The surface of PreQ(1) synthase from Actinomycetota covered by this nanobody is built mainly from helices and neighboring loops, and it mixes nonpolar side chains with polar and charged ones. All structures and effects described here come from computational prediction and may not reflect real binding.

Target sequence: MEKANQEPVLGRPDSTPTTQIDTFSTEGPVESVHFRSSELTAVCPVTNQPDFYTIDISYSPESICIETKSLKLFLRTFEGVGIFAEHLAPRIANHLGEAVLVPVKVTLEQQIRGGIITTVTSVSNN

Starting nanobody sequence: QVQLVESGGGLVQVGGSLRLSCVVSGSTSSRSILGWYRQAPGKRREMVADITPEGPALYAGSVKGRFTISRDNAKKTSYLQMNNVKPEDTGVYYCRLDDAGVYWGQGTQVTVSS

Structure prediction before any mutation:
């Protein structure tokens, strides 16, 4: 039975992007959780052009689930950040894995660029 | 031509504080992530903290609440404030820049003594 010992993002006056991941307990049988978002953006560190991603996040909770608003605000911390997809995927997976204490799988699909669609998959605890 | 130079390492007592600095020189993007990693004897280099250009930071679970990373974009400098240090914080601390390549500093030793 865990309480979040981090400051929650719900009810904050400014709702600014943050790396804090809020969690809540589940004591029922949840076999898997999957999030999908097309609102993840960053910047290519070589070209300085925007990179747009569809992100898929999945995990099998043991007792702790990710709160969705805090996840949304965490993903927004990458707006304007120069980072390769191959670095972004594991950074997100590892952070979420630390929050829920189980492996978290992240798949990024980068919007087509130069005729190439890049897909990167990472599982936390590299 | 990018160079990263760490400073501020040294001997610190358990429960004490220490502040590390990393100065980046050369041509770099203002959108780059600046980070700190550490390597303890016999262990792999591990992430400690990093910070985006806009200020949001990530921390390893083992240092969260005790360490604070910050950056001064005008001075191209990152700082790691280490508070309430523990023996397991002993190691070589490396600055990292994630730009159009990955760049590392040469490291600064932190030794936590009882």
């Amino acid at each position: 039975m865990e309480k979040a010992n981090q400051e929650p993002v719900l009810g904050r006056p400014d709702s600014t992007p943050t790396t804090q991941i809020d969690t809540f307990s589940t004591e029922g049988p949840v076999e898997s959780v999957h999030f999908r978002s097309s609102e993840l953006t960053a910047v290519c560190p070589v070209t300085n052009q925007p990179d747009f991603y569809t992100i898929d996040i999945s995990y099998s909770p043991e007792s702790i689930c990710i709160e969705t608003k805090s996840l949304k605000l965490f993903l927004r911390t990458f707006e304007g950040v120069g980072i390769f997809a191959e670095h972004l995927a594991p950074r997100i997976a590892n952070h979420l894995g630390e929050a829920v204490l189980v492996p978290v799988k992240v798949t990024l699909e980068q919007q087509i660029r130069g005729g190439i669609i890049t897909t990167v998959t990472s599982v936390s605890n590299n | 031509q990018v160079q990263l130079v760490e400073s501020g390492g040294g001997l610190v007592q358990v429960g004490g504080s220490l502040r590390l600095s990393c100065v980046v020189s050369g041509s770099t993007s203002s959108r780059s992530i600046l980070g700190w990693y550490r390597q303890a004897p016999g262990k792999r280099r591990e992430m400690v903290a990093d910070i985006t250009p806009e200020g949001p930071a990530l921390y390893a679970g083992s240092v969260k609440g005790r360490f604070t990373i910050s950056r001064d974009n005008a001075k191209k400098t990152s700082y790691l404030q280490m508070n309430n240090v523990k023996p397991e914080d002993t190691g070589v601390y490396y600055c990292r820049l994630d730009d159009a390549g990955v760049y590392w500093g040469q490291g600064t030793q932190v030794t936590v003594s009882s």

Numbering runs sequentially along each chain and follows no antibody scheme. Each step mutates the parent sequence, meaning the best nanobody so far.

At the outset, the nanobody's CDR2 lies against target T19, T77, V81 and H95 and forms a salt bridge with R91. CDR1 meets target V43, G80, V81, G82 and R91, while the framework reaches target Q6 and E98.

The first step combines R96L and A100S in CDR3, where R96 grazes target H87 and A100 lies lightly against target P45, V46 and F84. Predicted consequence of the pair: strengthened binding. L96 makes no lasting contact and S100 keeps the same faint ones, but nanobody D98 now rests against target H87. Removing the arginine may free D98 to approach, although neither mutation is tested alone. Both enter the parent sequence.

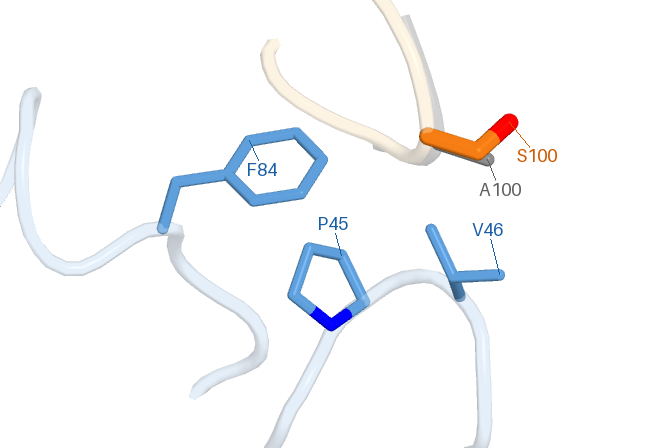
A100S beside target P45, V46 and F84, with the old side chain gray, the new one orange and target residues blue. Each close-up shows one of several predicted models, with close polar atoms joined by dashes; the description keeps to bonds found in a majority of the models.

S32Y and D98Y come next. In CDR1, S32 brushes target G82, while D98 lies against target H87 and hydrogen-bonds to it. The pair is predicted to be strongly unfavorable for binding. The nanobody can no longer be placed reliably. Losing the aspartate's hydrogen bond or fitting in either large ring could be responsible.

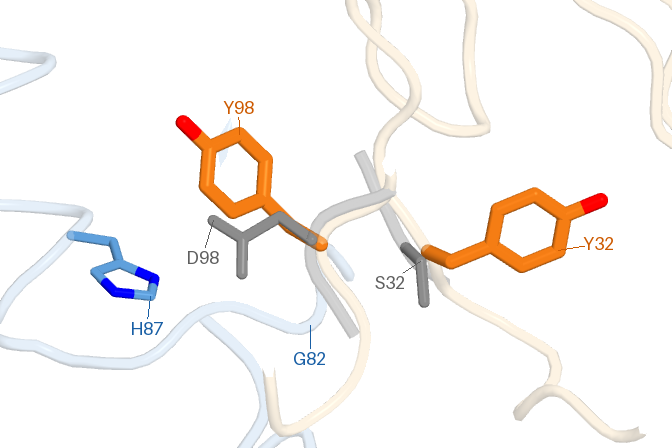
D98Y and S32Y overlaid on the parent's pose, near target G82 and H87.

I33E changes a CDR1 isoleucine that sits against target V81 and R91. The mutation greatly weakens predicted binding. No dependable complex emerges. Glutamate might seem a natural partner for arginine, but the position probably needs a nonpolar group against the valine, where a charge would be costly to bury.

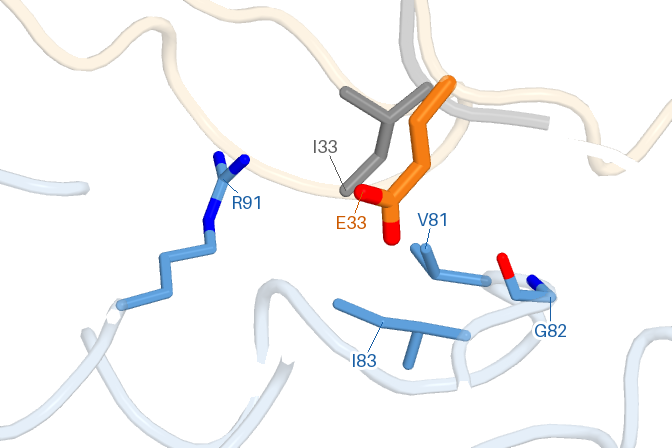
I33E overlaid on the parent's pose, with target V81, G82, I83 and R91.

T52M replaces a CDR2 threonine that contacts target V81. Expected consequence of T52M: greatly strengthened binding. Methionine keeps V81 and also reaches target T77 and F78. Its long, flexible side chain appears to fill a largely nonpolar patch that threonine is too short to cover. M52 joins the parent sequence.

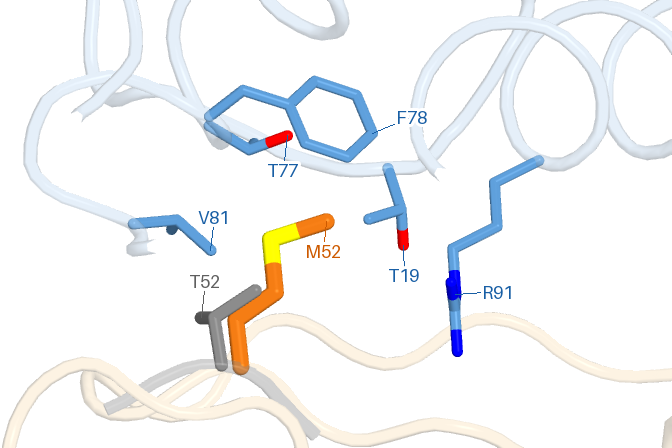
T52M among target T19, T77, F78, V81 and R91.

S100Y and V102G alter the CDR3 fringe, where S100 skims target P45, V46 and F84, and V102 just reaches target H87. Together they are computed to be highly unfavorable for binding. The pose becomes uncertain. Such light contacts hardly explain the loss, though tyrosine could crowd the target or glycine could loosen the loop.

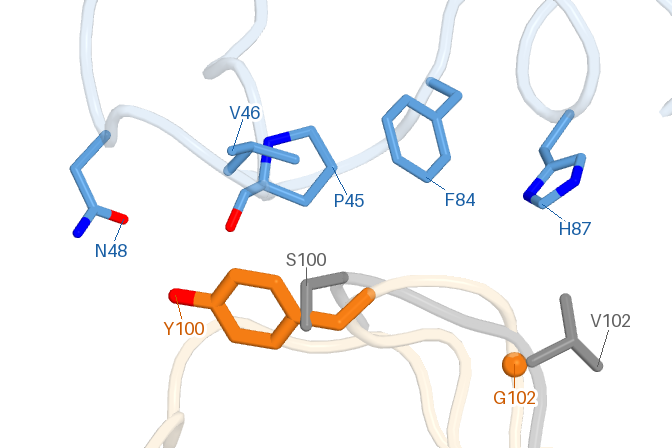
S100Y and V102G overlaid on the parent's pose, near target P45, V46, F84 and H87.

R31S shortens a CDR1 residue that leans on target V43 and makes a backbone-to-backbone hydrogen bond with target G82. R31S sharply weakens modelled binding. The nanobody has no well-defined position. Serine could make the same backbone bond, so the long arginine side chain probably matters, perhaps by covering V43 and steadying the loop.

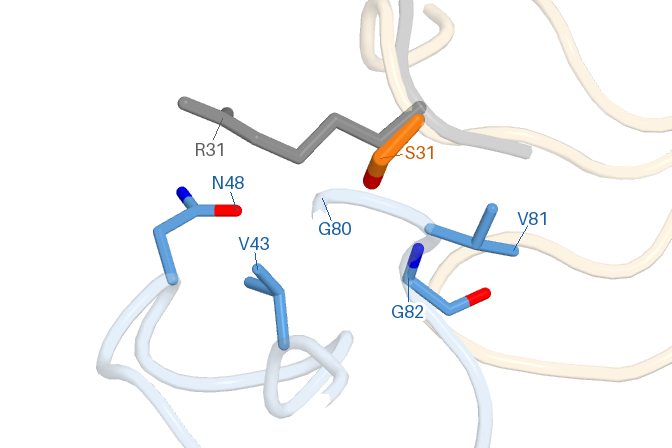
R31S overlaid on the parent's pose, with target V43, G80, V81 and G82.

S32G is paired with P53R. S32 has only a glancing contact with target G82, and P53 in CDR2 rests on target V81. Predicted consequence of the pair: severely weakened binding. No trustworthy arrangement is found. Both mutations may add flexibility, and arginine brings charge to a nonpolar contact, but their effects cannot be separated.

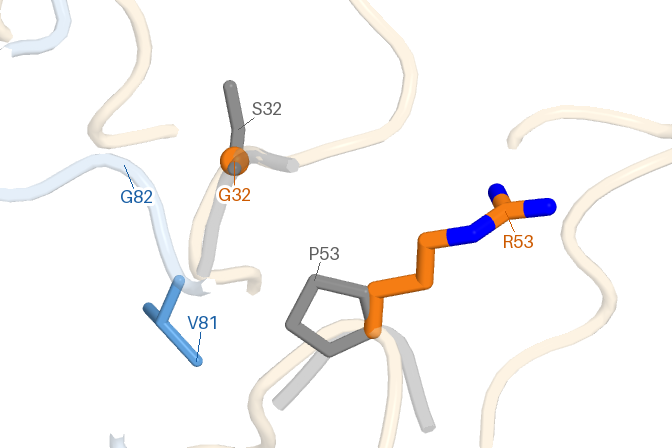
P53R and S32G overlaid on the parent's pose, beside target V81 and G82.

M52T and V102T introduce two threonines, in place of the methionine spanning target T77, F78 and V81 and the valine at the edge of target H87. The combination is expected to be very unfavorable for binding. The complex is left unresolved. Giving up methionine's reach is a likely cause, but earlier designs adopt a pose with T52, so V102T may contribute.

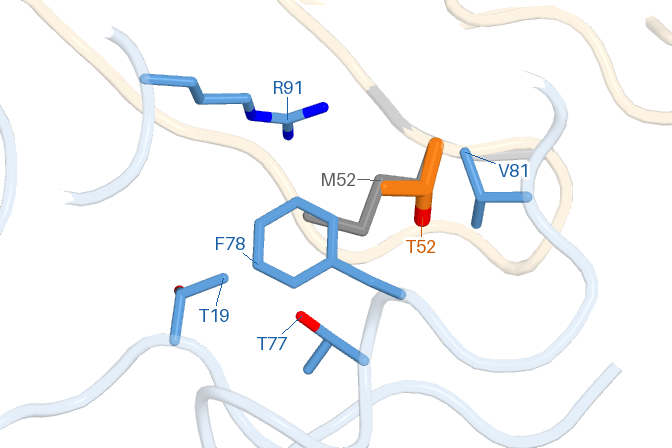
M52T with target T19, T77, F78, V81 and R91.

M52I exchanges the same methionine for a branched hydrophobic residue, while G101R enlarges a CDR3 glycine that grazes target F84. The pair greatly weakens predicted binding. The placement is again unreliable. Isoleucine may be too short and rigid to span the patch, although the added arginine confounds the comparison.

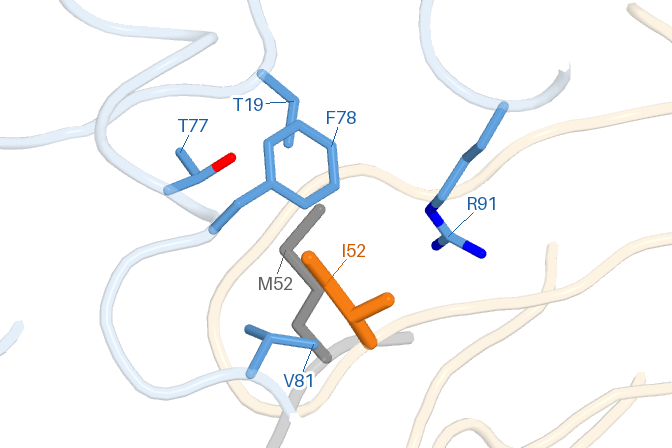
M52I with target T19, T77, F78, V81 and R91.

M52Y, on its own, offers an aromatic ring to target T77, F78 and V81, the methionine's partners. Computed consequence of M52Y: much weaker binding. No convincing pose results. Size alone evidently does not suffice here, and a broad, stiff ring probably cannot follow the contour that methionine fits.

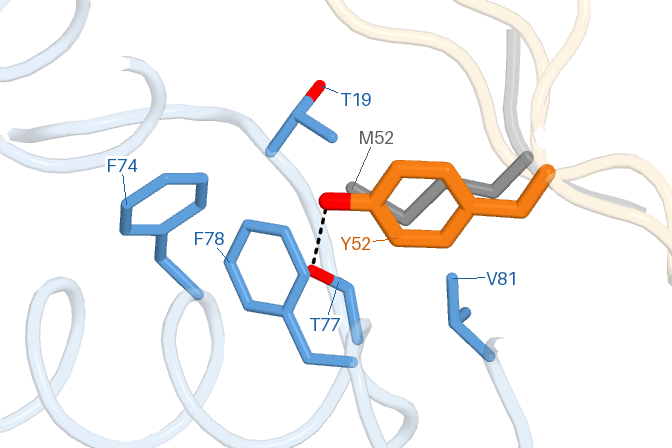
M52Y among target T19, F74, T77, F78 and V81.

D50S and M52F change two CDR2 residues, the aspartate that forms a salt bridge with target R91 and the methionine on target T77, F78 and V81. The pair is predicted to be strongly unfavorable for binding. The nanobody does not settle into a clear position. Phenylalanine may share tyrosine's poor fit, but the charge pair is removed at the same time.

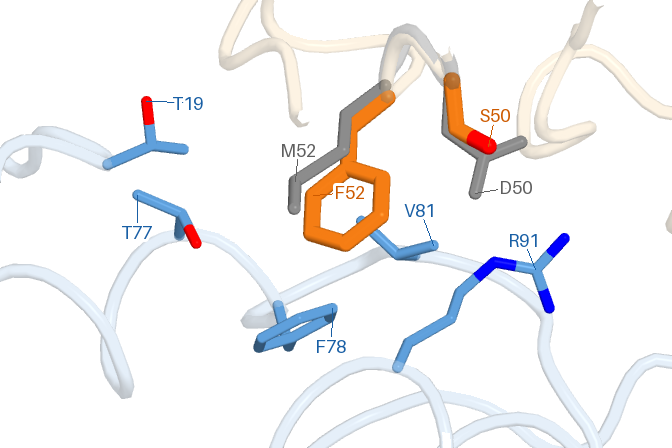
M52F and D50S overlaid on the parent's pose, with target T77, F78, V81 and R91.

S29R lengthens a CDR1 serine in slight contact with target N48. S29R is expected to weaken binding severely. The modelled complex loses its definition. The original contact does not account for this, though a bulky, charged side chain might crowd the target or disturb CDR1.

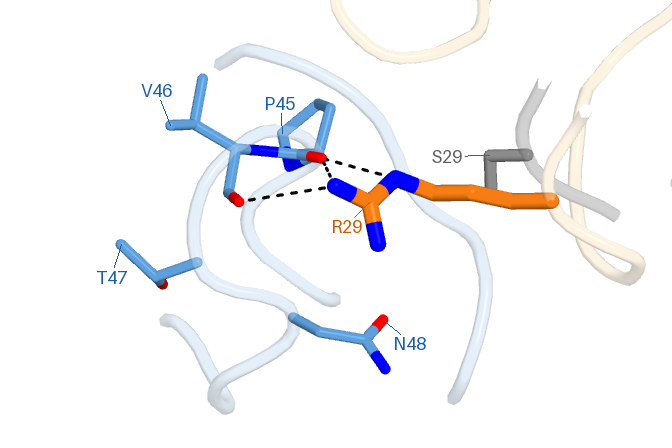
S29R near target P45, V46, T47 and N48.

D50S is now made alone, replacing the salt-bridge partner of target R91. Predicted consequence of D50S: greatly weakened binding. No reliable pose remains, which suggests that the charge pair is an anchor that a short, neutral serine cannot replace. D50S could therefore explain the earlier double mutant's result without any contribution from F52.

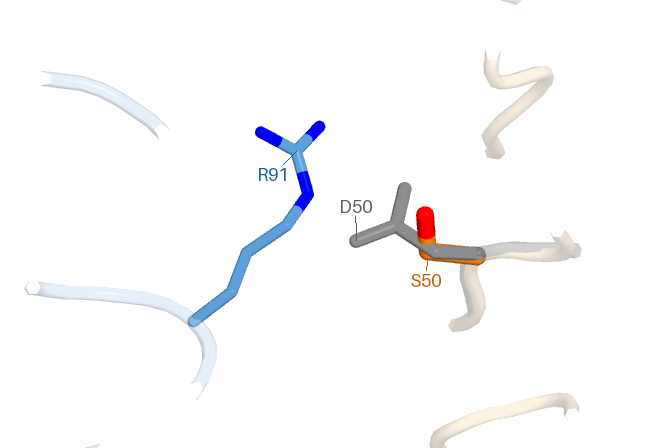
D50S overlaid on the parent's pose, opposite target R91.

P56V and G101R change a CDR2 proline lying against target T77 and the glycine that brushes target F84. The pair is computed to be unfavorable for binding. V56 touches target T19 as well as T77, and R101 still only skims F84, but nanobody L58 loses contact with target R91. These shifts do not identify the cause. Because a pose survives with R101, the earlier M52I and G101R result points more toward the isoleucine.

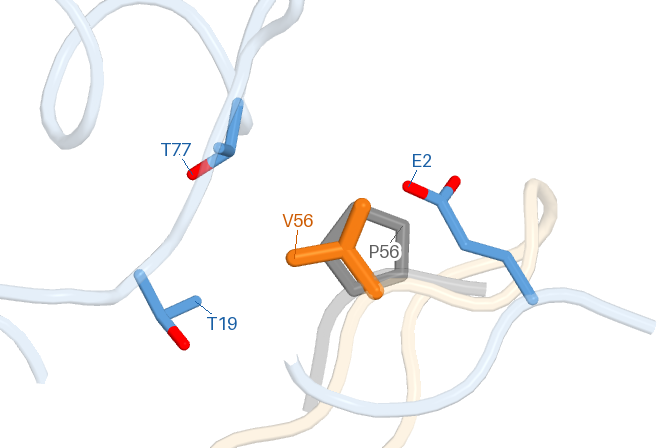
P56V with target E2, T19 and T77.

I33F puts a ring in place of the isoleucine between target V81 and R91. The mutation drastically weakens predicted binding. The nanobody's position becomes doubtful. Taken with I33E, this suggests that the site needs both nonpolar character and a compact shape.

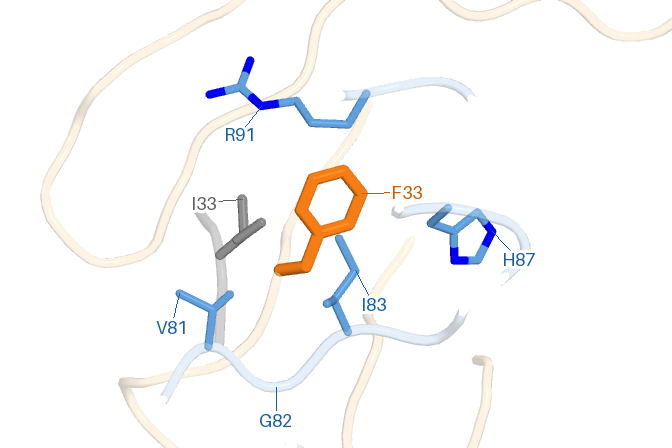
I33F with target V81, G82, I83, H87 and R91.

P56F places the same ring where proline meets target T77. Expected consequence of P56F: strengthened binding. F56 retains T77 and extends to target P17, although nanobody L58 again parts from target R91. Aromatic rings often sit well against proline, and that added nonpolar contact, which valine does not make, may explain the gain. F56 is carried into the parent sequence.

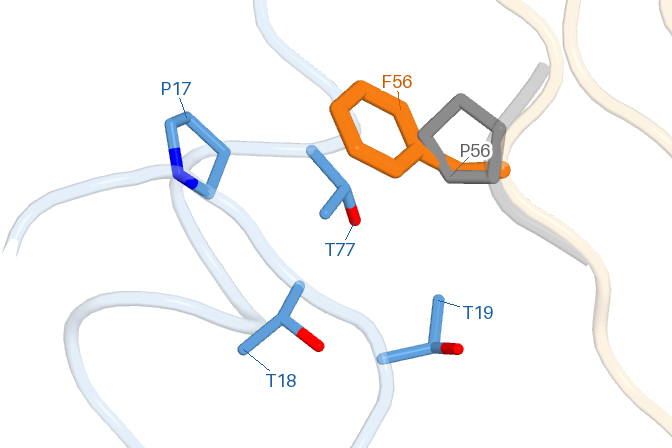
P56F beside target P17, T18, T19 and T77.

M52N substitutes a polar amide for the methionine on target T77, F78 and V81. M52N is predicted to be highly unfavorable for binding. N52 hydrogen-bonds to the backbone of T77 and still touches V81, but no longer reaches F78. Nanobody P53 also leaves target V81, while F56 picks up target T19. The new hydrogen bond apparently cannot repay the lost nonpolar contact.

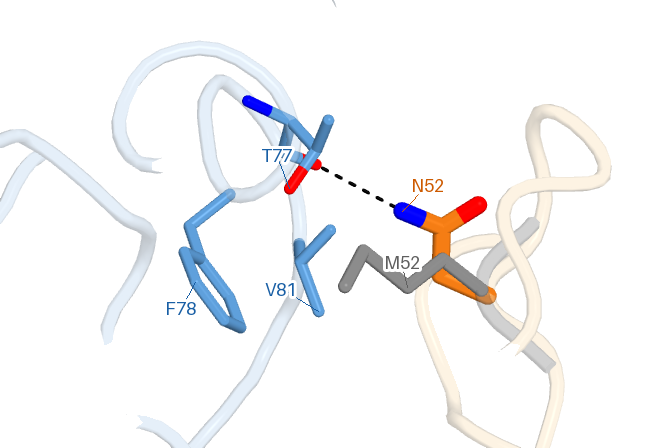
M52N with target T77, F78 and V81.

P53I replaces the proline resting on target V81 with another nonpolar residue. P53I greatly weakens computed binding. No credible pose is obtained. Since hydrophobic character is kept, proline's compact ring or its restraint of the CDR2 backbone probably matters, which would also fit the result with P53R.

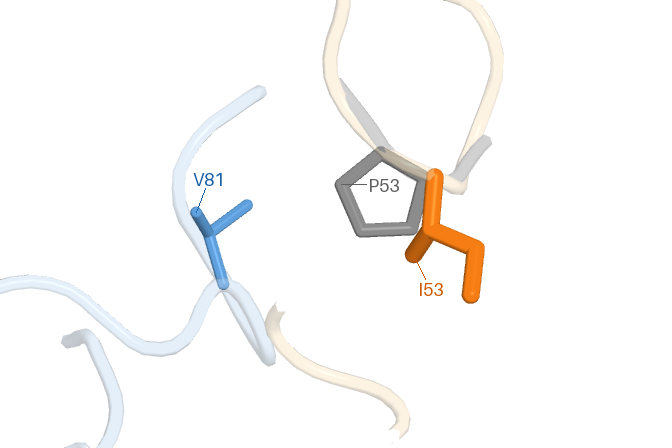
P53I overlaid on the parent's pose, next to target V81.

D98Y is combined with S100E. In the current parent sequence, D98 lies against target H87, hydrogen-bonds to it and forms a salt bridge with target R91, while S100 lightly touches target P45, V46 and F84. Predicted consequence of the pair: severely weakened binding. The complex cannot be modelled with confidence. Tyrosine removes a charge pair and glutamate brings charge to a nonpolar patch, so either could be responsible.

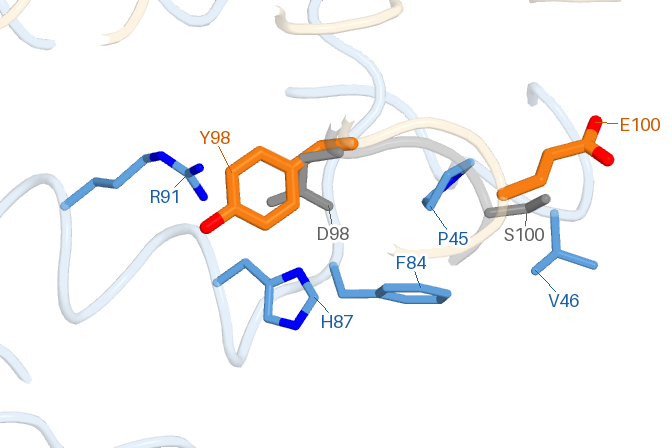
D98Y and S100E overlaid on the parent's pose, with target P45, V46, F84, H87 and R91.

The best design overall carries T52M, P56F, R96L and A100S. Its interface is modelled with confidence, and its predicted binding is far better than that of the starting nanobody.

Final sequence: QVQLVESGGGLVQVGGSLRLSCVVSGSTSSRSILGWYRQAPGKRREMVADIMPEGFALYAGSVKGRFTISRDNAKKTSYLQMNNVKPEDTGVYYCLLDDSGVYWGQGTQVTVSS

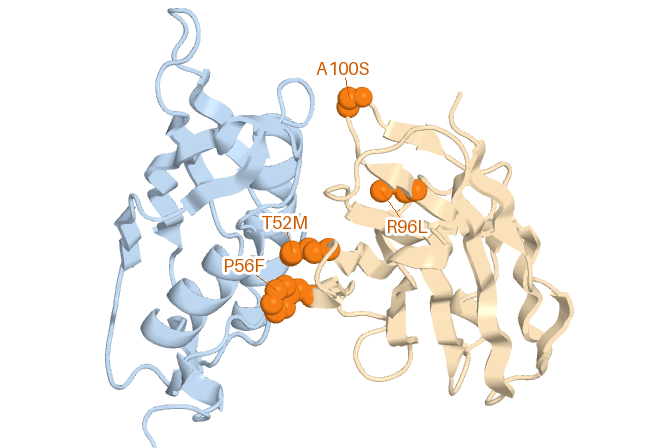
The final complex, with the target pale blue, the nanobody pale orange and the side chains that differ from the start as orange spheres.

On this target, the predictions favor a closely fitted nonpolar cover over T77, F78 and V81. The nanobody supplies it with a long, flexible methionine at position 52, flanked on V81 by a compact isoleucine at 33 and a proline at 53. An aromatic ring suits nanobody position 56, where it reaches target P17. Target R91 calls for acidic partners, clearly D50 and probably D98, which also hydrogen-bonds to target H87. The long side chain of nanobody R31 is favored against target V43. Nanobody L58 against target T19, F74 and H95, and backbone hydrogen bonds from A57 to target T19 and from G61 to target E98, complete the interface, though none is tested by mutation.

The predictions disfavor short, polar or aromatic replacements for nanobody M52, a charge or ring at 33, and loss of R31, D50 or P53. They also caution against treating lightly touching positions as free space: arginine is poorly tolerated at 29, and bulkier residues at 32, 100 and 101 appear only in combinations predicted to bind less well.